A nanobody against a peptidyl-prolyl cis-trans isomerase

The target is a peptidyl-prolyl cis-trans isomerase, an enzyme that speeds rotation about the peptide bond preceding proline.

Target sequence: MSKYESVEARASYGIGLNMGEQLASNPFDGLDIDAVTAGIATAFNKEPSEVAPEDLQAAFEEIQKRMQAQKEEEAKAQIQAGVDFLKENGARDEVTVTDTGLQYEVLAEGEGESPTAEDKVKVHYHGTFIDGQVFDSSVQRGEPVEFPANGVIAGWTEALQLMKPGSKFKLAVPHQLAYGEQGAGGAIPPYTTLCFEVELLEVVK

Starting nanobody: QVQLQESGGGLVQPGGSLRLSCAASGTSSGLFSVGWYRQAPGKERELVASIVLAGAINYAESVEGRFTISRDNVKNTLYLQMNSLKPEDTAMYYCRDYLSGSWGQGTQVTVSS

The predicted pose of the binder on its target:
């Protein structure tokens, strides 16, 4: 297509792509891209706004209220999904539920002494959401990782101290022992219960 | 599809410093578990540093204490601060987004007197 043949046109189109990617990362329902582009053109050409300032402010405030209400509804659904999963998983005979609410199943029993919270550990892990979708896995990368046992989410810190070198646990981690109400970037939503398989390969001093 | 672009490489004398950047685009989730790798001529690509589980940091033993990995989730950018550079650090440096499996195209770091 010859639409963007000049260097200037291609560069201008690239600017538009970057702006579009930013808008798409956190859109609101009903975002009108044609209205956005019209506003860009109006401002660039120093033309007067077709929408009064007070009407713009009111529109932004209404959109913010709707986005907040949607976030609250999503949080309730996420919390409930986790509670339902943990109730079902915790009812399995193989699963131990600790005083903190951490749930674990021993898949392989190791030998030796468990790490303290301050010990450095070498692990393989496979992390999924409760629907089985992978969010992080050293197993898939083929690369074990090392870190202090207290340098991770609280559920892991607790679990690692229950494991011996060579142990492999399957964990169900309530959001309070994971990333909590904040979540983690865009990858882990707020209030998300997470599942892990963790293999403690080595306790490293 | 996630696209990664490294920058900040160059020629530096032993003992010098460089800061590598890796800008990510095409991801709605942002960066989560990420790493820096390097490949010297004639050698296999090796892990230099990583941030996994949204905060757990690993360093290769050869760079620990000299290199610092960090990220800015607002800018979707991964950084590698490299201090006290040695000729052994000469390599093509790559960033990787673990969720997508995507690699950057690399930035050359050359440490020579």
């Amino acid at each position: 297509m010859s639409k963007y043949e000049s260097v200037e046109a291609r560069a201008s189109y690239g600017i538009g792509l970057n702006m579009g990617e930013q808008l798409a990362s956190n859109p609101f329902d009903g975002l009108d891209i044609d209205a956005v582009t019209a506003g860009i053109a109006t401002a660039f050409n120093k033309e007067p706004s077709e929408v009064a300032p007070e009407d713009l402010q009111a529109a932004f405030e209404e959109i913010q209220k709707r986005m907040q209400a949607q976030k609250e509804e999503e949080a309730k659904a996420q919390i409930q999904a986790g509670v339902d999963f943990l109730k079902e998983n915790g009812a399995r005979d193989e699963v131990t539920v600790t005083d903190t609410g951490l749930q674990y199943e021993v898949l392989a029993e190791g030998e030796g002494e468990s790490p303290t919270a301050e010990d450095k550990v070498k692990v393989h892990y496979h992390g999924t959401f409760i629907d089985g979708q992978v969010f992080d896995s050293s197993v898939q990368r083929g690369e074990p990782v090392e870190f202090p046992a207290n340098g991770v989410i609280a559920g892991w810190t607790e679990a690692l101290q229950l494991m011996k070198p060579g142990s492999k646990f399957k964990l169900a981690v309530p959001h309070q022992l994971a990333y909590g109400e904040q979540g983690a970037g865009g990858a882990i939503p707020p209030y998300t219960t997470l599942c892990f398989e963790v293999e403690l390969l080595e306790v490293v001093k | 599809q996630v696209q990664l672009q490294e920058s900040g490489g160059g020629l530096v004398q032993p003992g010098g410093s460089l800061r590598l950047s890796c800008a990510a685009s095409g991801t709605s989730s942002g960066l989560f578990s990420v790493g820096w790798y390097r490949q010297a001529p004639g050698k296999e690509r090796e892990l230099v540093a990583s941030i996994v589980l949204a905060g757990a940091i690993n360093y290769a033993e050869s760079v620990e204490g000299r290199f610092t990995i960090s990220r800015d989730n607002v800018k979707n950018t991964l950084y590698l601060q490299m201090n006290s550079l040695k000729p052994e650090d000469t390599a093509m440096y790559y960033c990787r987004d673990y969720l997508s499996g995507s690699w950057g195209q690399g930035t050359q770091v050359t440490v020579s007197s």

The site combines the target's aromatic Tyr125, Phe135, Phe147, Trp156 and Tyr179 with a loop running through Ala184 to Ile188 and the charged Asp136, Arg141 and Glu143. Numbering is sequential along each chain and follows no antibody scheme.

All structures and binding outcomes here are computer predictions, not measurements. Each variant is built on and compared with the reference, the best design so far.

Variant 1. N58R changes the binder's Asn58, in CDR2, which lies against the target's Val145 and hydrogen bonds to the Glu146 backbone. What N58R does is reduce predicted binding. The variant has no reliable pose, so its contacts are unknown. Arginine may be too long to reproduce a bond made by a short amide.

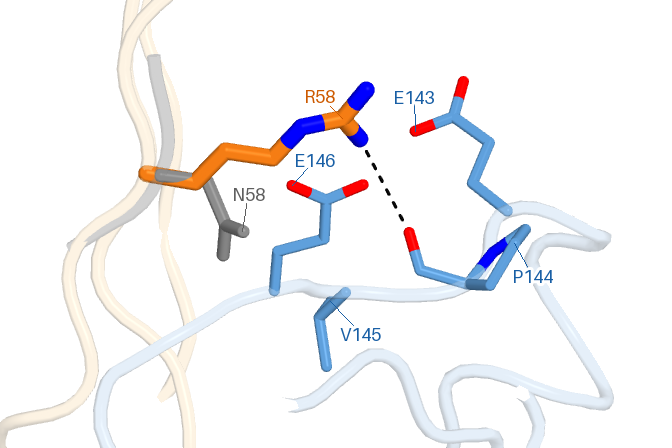
N58R near the target's Val145 and Glu146, with the old side chain gray, the new one orange and target residues blue. Dashes in these pictures mark polar contacts in a single prediction; the text goes by what most predictions agree on, which may be fewer bonds.

Variant 2. F32W alters the binder's Phe32, in CDR1, which nestles among the target's Phe135, Asp136, Ala184, Ala187 and Ile188. The F32W form is predicted to grip less tightly, and its placement is uncertain. Tryptophan is still aromatic, but its larger ring system may overfill a space that suits a phenyl ring.

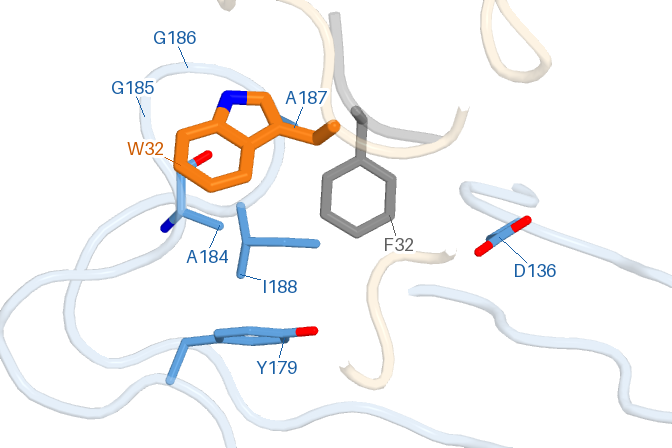
F32W with the target's Asp136, Tyr179 and Ala184 to Ile188.

Variant 3. S29L replaces the binder's Ser29, in CDR1, whose backbone hydrogen bonds to the backbone of the target's Gly186 and Ala187. The computed outcome is a binder likely much looser than the reference, with no dependable pose. Those bonds need no particular side chain, but a bulky hydrophobic one may hinder the close approach of the two loops.

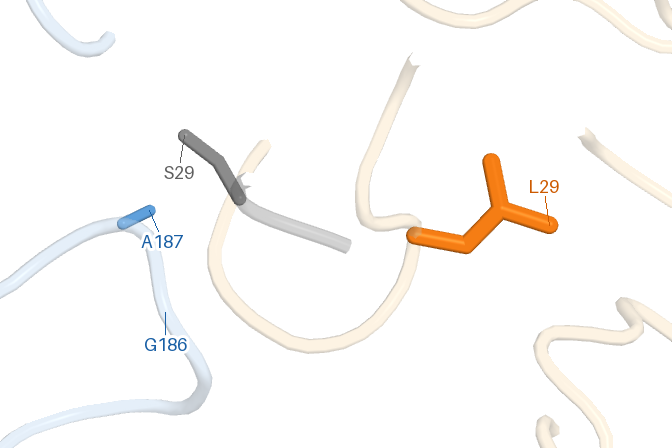
S29L, laid onto the reference pose, beside the target's Gly186 and Ala187.

Variant 4. S33V changes the binder's Ser33, in CDR1, which hydrogen bonds to the target's Asp136. Incorporating S33V is expected to reduce affinity sharply, and no clear binding arrangement emerges. Valine has no hydroxyl, so it probably leaves the carboxylate next to a nonpolar group and short of a partner.

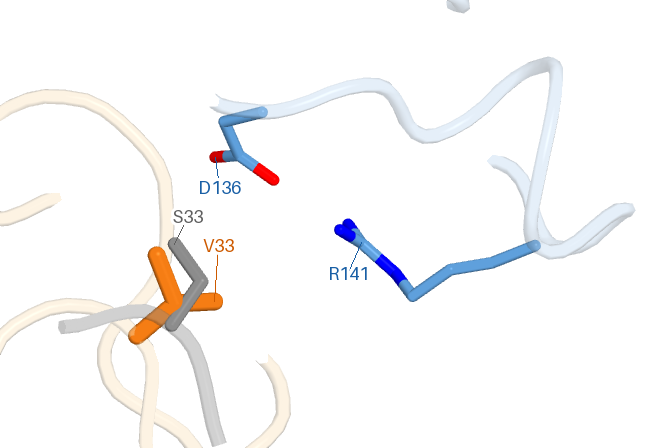
S33V with the target's Asp136 and Arg141.

Variant 5. F32N puts a small amide in place of the binder's phenyl ring between the target's Phe135 and the Ala184 to Ile188 loop. What this does is greatly reduce predicted binding, leaving the pose unresolved. Asparagine probably cannot fill this largely nonpolar space. Together with F32W, it suggests that both size and hydrophobicity matter.

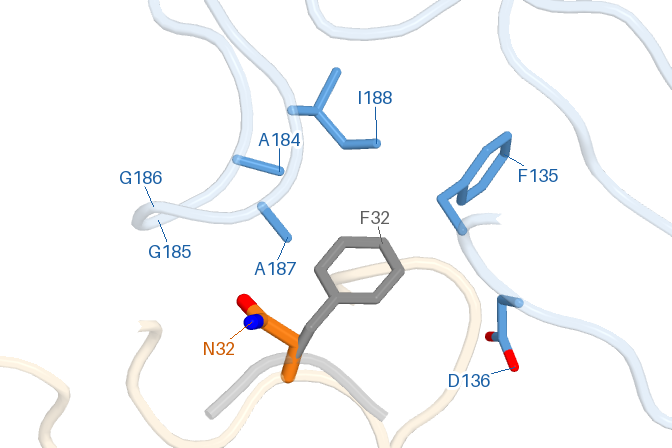
F32N with the target's Phe135, Asp136 and Ala184 to Ile188.

Variant 6. L53Y alters the binder's Leu53, in CDR2. Its side chain touches the target's Tyr125, Phe147 and Trp156, while its backbone hydrogen bonds to Asp136 and Tyr179. The L53Y form is predicted to grip far less tightly and cannot be placed reliably. An aromatic pocket does not necessarily welcome another ring, and tyrosine may be too long and rigid for this one.

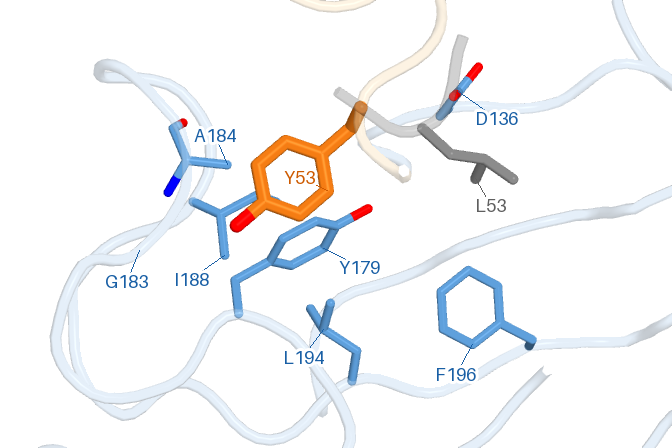
L53Y, laid onto the reference pose, near the target's Asp136, Tyr179, Ile188 and Phe196.

Variant 7. S33M swaps the binder's hydrogen-bonding partner for the target's Asp136 for a long, flexible side chain. The computed outcome is a binder likely far looser than the reference, without a trustworthy pose. Methionine and valine differ in shape, but both are larger than serine and neither side chain donates a hydrogen bond. Either property could explain their results.

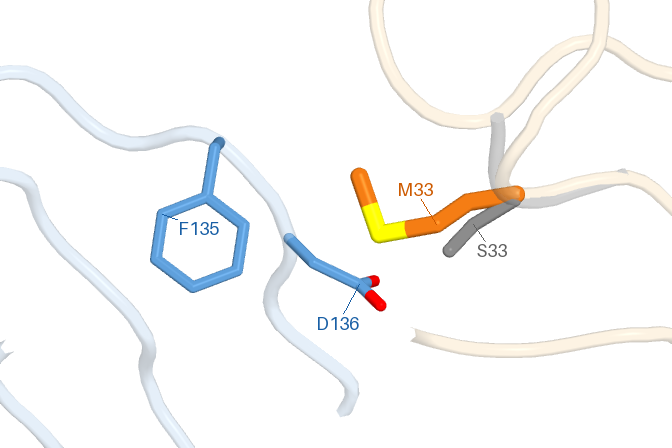
S33M, laid onto the reference pose, beside the target's Phe135 and Asp136.

Variant 8. L99R changes the binder's Leu99, in CDR3, which rests on the target's Phe135. Incorporating L99R is expected to boost affinity greatly, and this variant becomes the reference. Arg99 hydrogen bonds to the Phe135 backbone. Elsewhere, the binder's Arg96 gains a salt bridge with the target's Glu143, its Asn58 trades the bond to Glu146 for one to Lys120, and its Ser29 loses the backbone bond to Ala187. Arginine's reach and hydrogen-bond donors plausibly suit an accessible backbone carbonyl, though the wider rearrangement may also contribute.

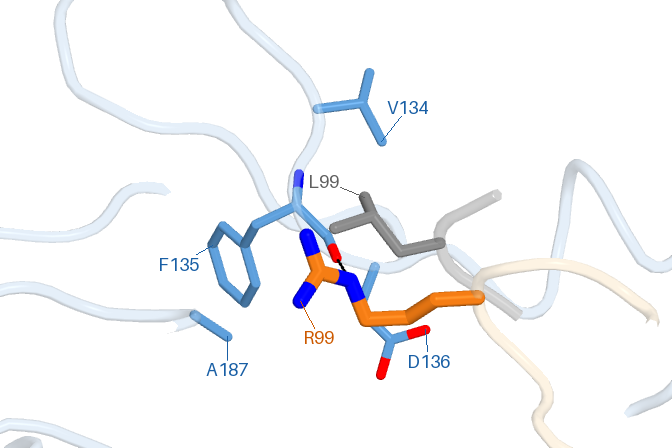
L99R with the target's Val134, Phe135, Asp136 and Ala187.

Variant 9. L31F+V34A changes two of the binder's CDR1 residues, neither in steady contact with the target. What the pair does is boost predicted binding, and both mutations join L99R in the reference. Phe31 and Ala34 make no steady contact either, so the interface does not explain the gain. They might help position the neighboring Phe32 and Ser33, but neither mutation can be credited alone.

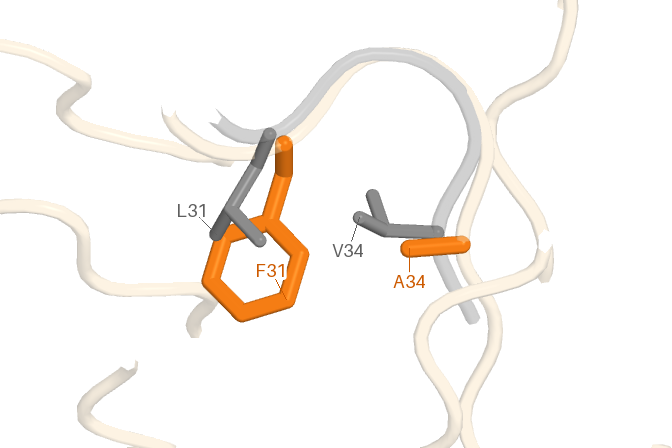
L31F+V34A, with no target residue close enough to be drawn.

Variant 10. L53V shortens the binder's Leu53, which in the current reference touches the target's Tyr125 and Trp156 and bonds through its backbone to Tyr179. The L53V form is predicted to grip far less tightly. Val53 touches Tyr125, Phe135, Asp136, Trp156 and Phe196, without the Tyr179 bond. The binder's Ala54 gains contact with the target's Val152 and Trp156 and a backbone bond to Ile153, while its Val52 loses Phe147 and its Asn58 loses Lys120. CDR2 seems to reseat around the shorter side chain, and touching more residues need not mean fitting better.

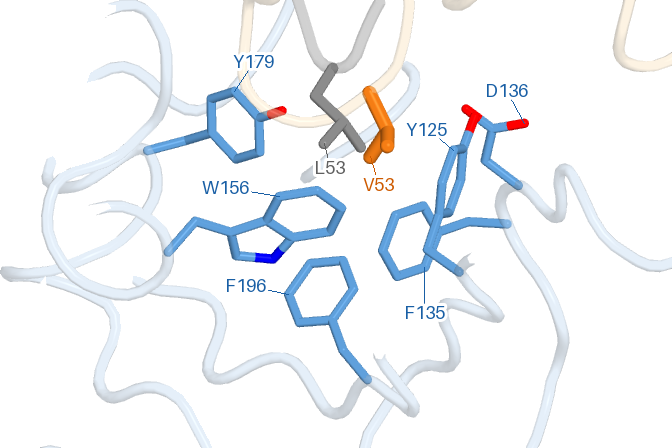
L53V among the target's Tyr125, Phe135, Asp136, Trp156, Tyr179 and Phe196.

Variant 11. F32A+A56Q changes the binder's Phe32, which now touches the target's Tyr179 as well as its earlier partners, and its Ala56, in CDR2, which sits against the target's Phe147. The computed outcome is a binder likely much looser than the reference, with no settled pose. Removing the ring would fit the earlier losses at position 32, but glutamine could also crowd Phe147, and the effects cannot be separated.

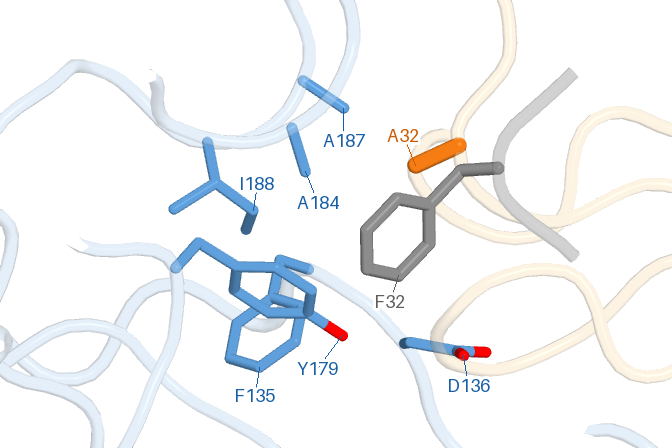
F32A with the target's Phe135, Asp136, Tyr179, Ala184, Ala187 and Ile188.

Variant 12. S29Q+Y98D alters the binder's Ser29, now resting against the target's Gly186, and its Tyr98, in CDR3, which lies against the target's Arg141. Incorporating both is expected to reduce affinity sharply, and the pose is uncertain. Aspartate might pair with arginine in principle, but it gives up tyrosine's reach and broad face. Glutamine may also be too large at position 29. Either mutation could be responsible.

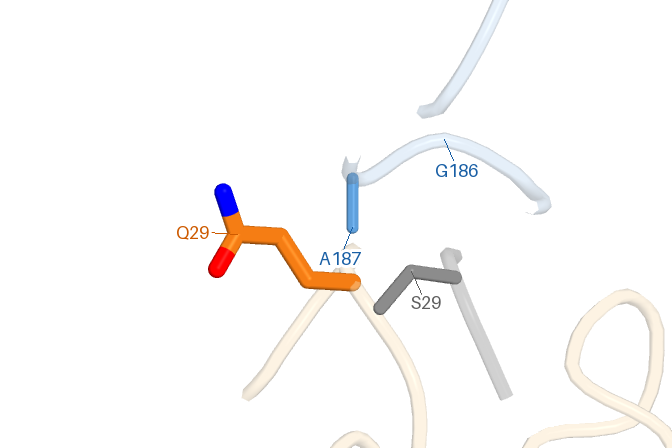
S29Q beside the target's Gly186 and Ala187.

Variant 13. G55D adds an acidic side chain at the binder's Gly55, in CDR2, which only grazes the target's Gly151. What G55D does is boost predicted binding, and it is carried into the reference. Asp55 brushes Gly151 and Tyr179, too lightly to explain the gain. An effect on the shape of the CDR2 turn is one possibility.

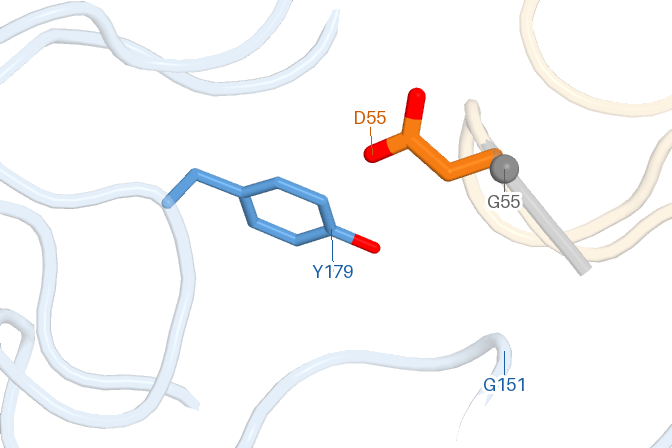
G55D near the target's Gly151 and Tyr179.

Variant 14. F32R+L53K puts positive charges at the binder's Phe32, beside the target's Phe135 and Ile188, and its Leu53, against Tyr125 and Trp156. This form is predicted to grip far less tightly and has no credible pose. Burying charge among nonpolar groups is costly, which probably matters here, although each mutation's share is unknown.

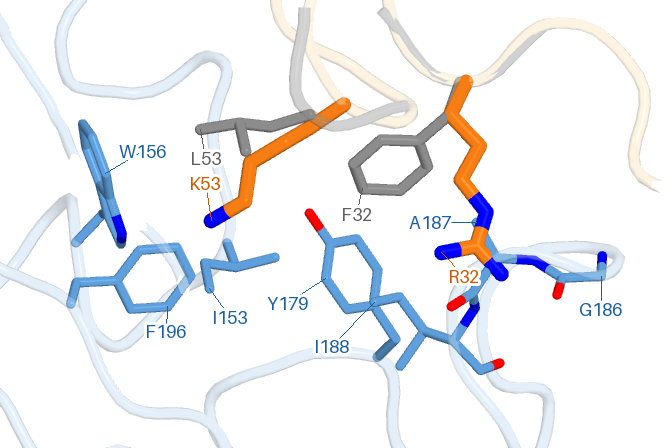
F32R+L53K, laid onto the reference pose, near the target's Trp156, Tyr179, Ile188 and Phe196.

Variant 15. L53T places a small polar residue where the binder's leucine meets the target's Tyr125 and Trp156 and its backbone bonds to Tyr179. The computed outcome is a binder likely far looser than the reference. Thr53 touches Tyr125, Asp136, Trp156 and Phe196, and its backbone bonds to Asp136 instead. The pose shifts, separating the binder's Asn58 from the target's Lys120 and Glu146 and breaking the salt bridge from Arg96 to Glu143. Like valine, threonine may be too short to fill the pocket without disturbing other contacts.

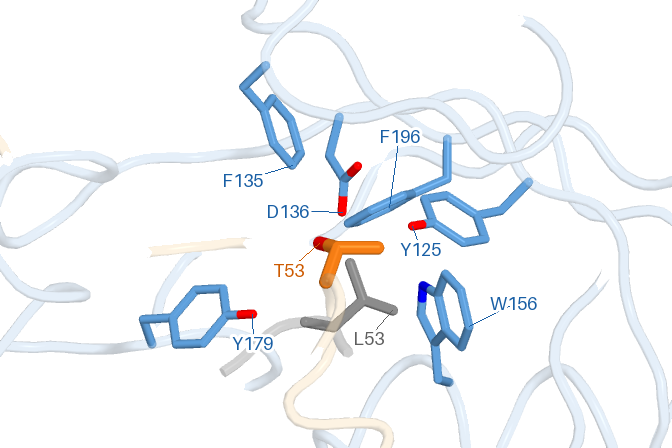
L53T among the target's Tyr125, Phe135, Asp136, Trp156, Tyr179 and Phe196.

Variant 16. L53I exchanges the binder's Leu53, against the target's Tyr125 and Trp156, for its isomer. Incorporating L53I is expected to reduce affinity, though less severely than valine or threonine does. Ile53 keeps both contacts and the backbone bond to Tyr179, so the contacts alone do not explain the loss. Branching closer to the backbone may make for a poorer fit at the same volume.

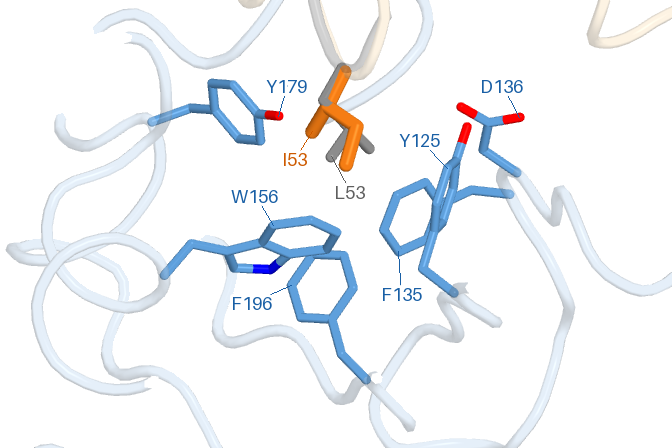
L53I among the target's Tyr125, Phe135, Asp136, Trp156, Tyr179 and Phe196.

Variant 17. S29N introduces an amide at the binder's Ser29, which rests on the target's Gly186. What S29N does is leave predicted binding about as it was, so the reference keeps serine. Asn29 only skims Gly186. Set beside S29L, this suggests that a compact polar side chain is tolerated here.

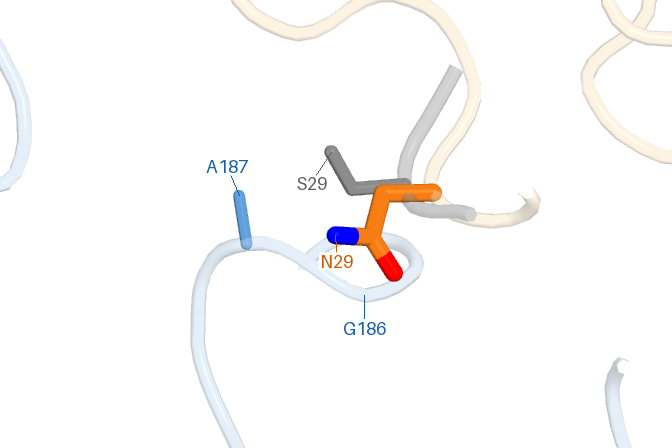
S29N beside the target's Gly186 and Ala187.

The best design overall is variant 13, which carries L31F+V34A+G55D+L99R. It is predicted to bind far better than the starting nanobody, and its interface is modelled with confidence.

Final sequence: QVQLQESGGGLVQPGGSLRLSCAASGTSSGFFSAGWYRQAPGKERELVASIVLADAINYAESVEGRFTISRDNVKNTLYLQMNSLKPEDTAMYYCRDYRSGSWGQGTQVTVSS

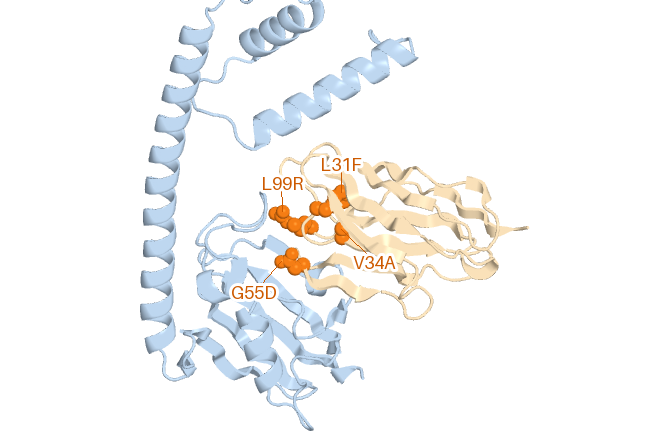
The final complex, with the target pale blue, the binder pale orange and the side chains that differ from the start as orange spheres.

The predictions favor a binder anchored by two closely fitted hydrophobic residues. Position 32 wants phenylalanine between the target's Phe135 and the Ala184 to Ile188 loop. Position 53 wants leucine against Tyr125 and Trp156, with its backbone bonded to Tyr179.

Around these anchors, they favor polar partners of the right length on the binder: Ser33 for the target's Asp136, Asn58 for Lys120, and Arg99 for the Phe135 backbone. The binder's Tyr37 and Arg96 also engage the target's Glu143, its Val52 and Ala56 cover Phe147, and its Tyr98 meets Arg141, though none of these is tested alone. Phe31 with Ala34, and Asp55, are favored despite little or no direct contact.

The predictions argue against larger, smaller or polar replacements for either anchor, and probably charged ones too. They also disfavor even isoleucine at position 53, nonpolar side chains at 33, arginine at 58, and hydrophobic bulk at 29, where serine or asparagine serves.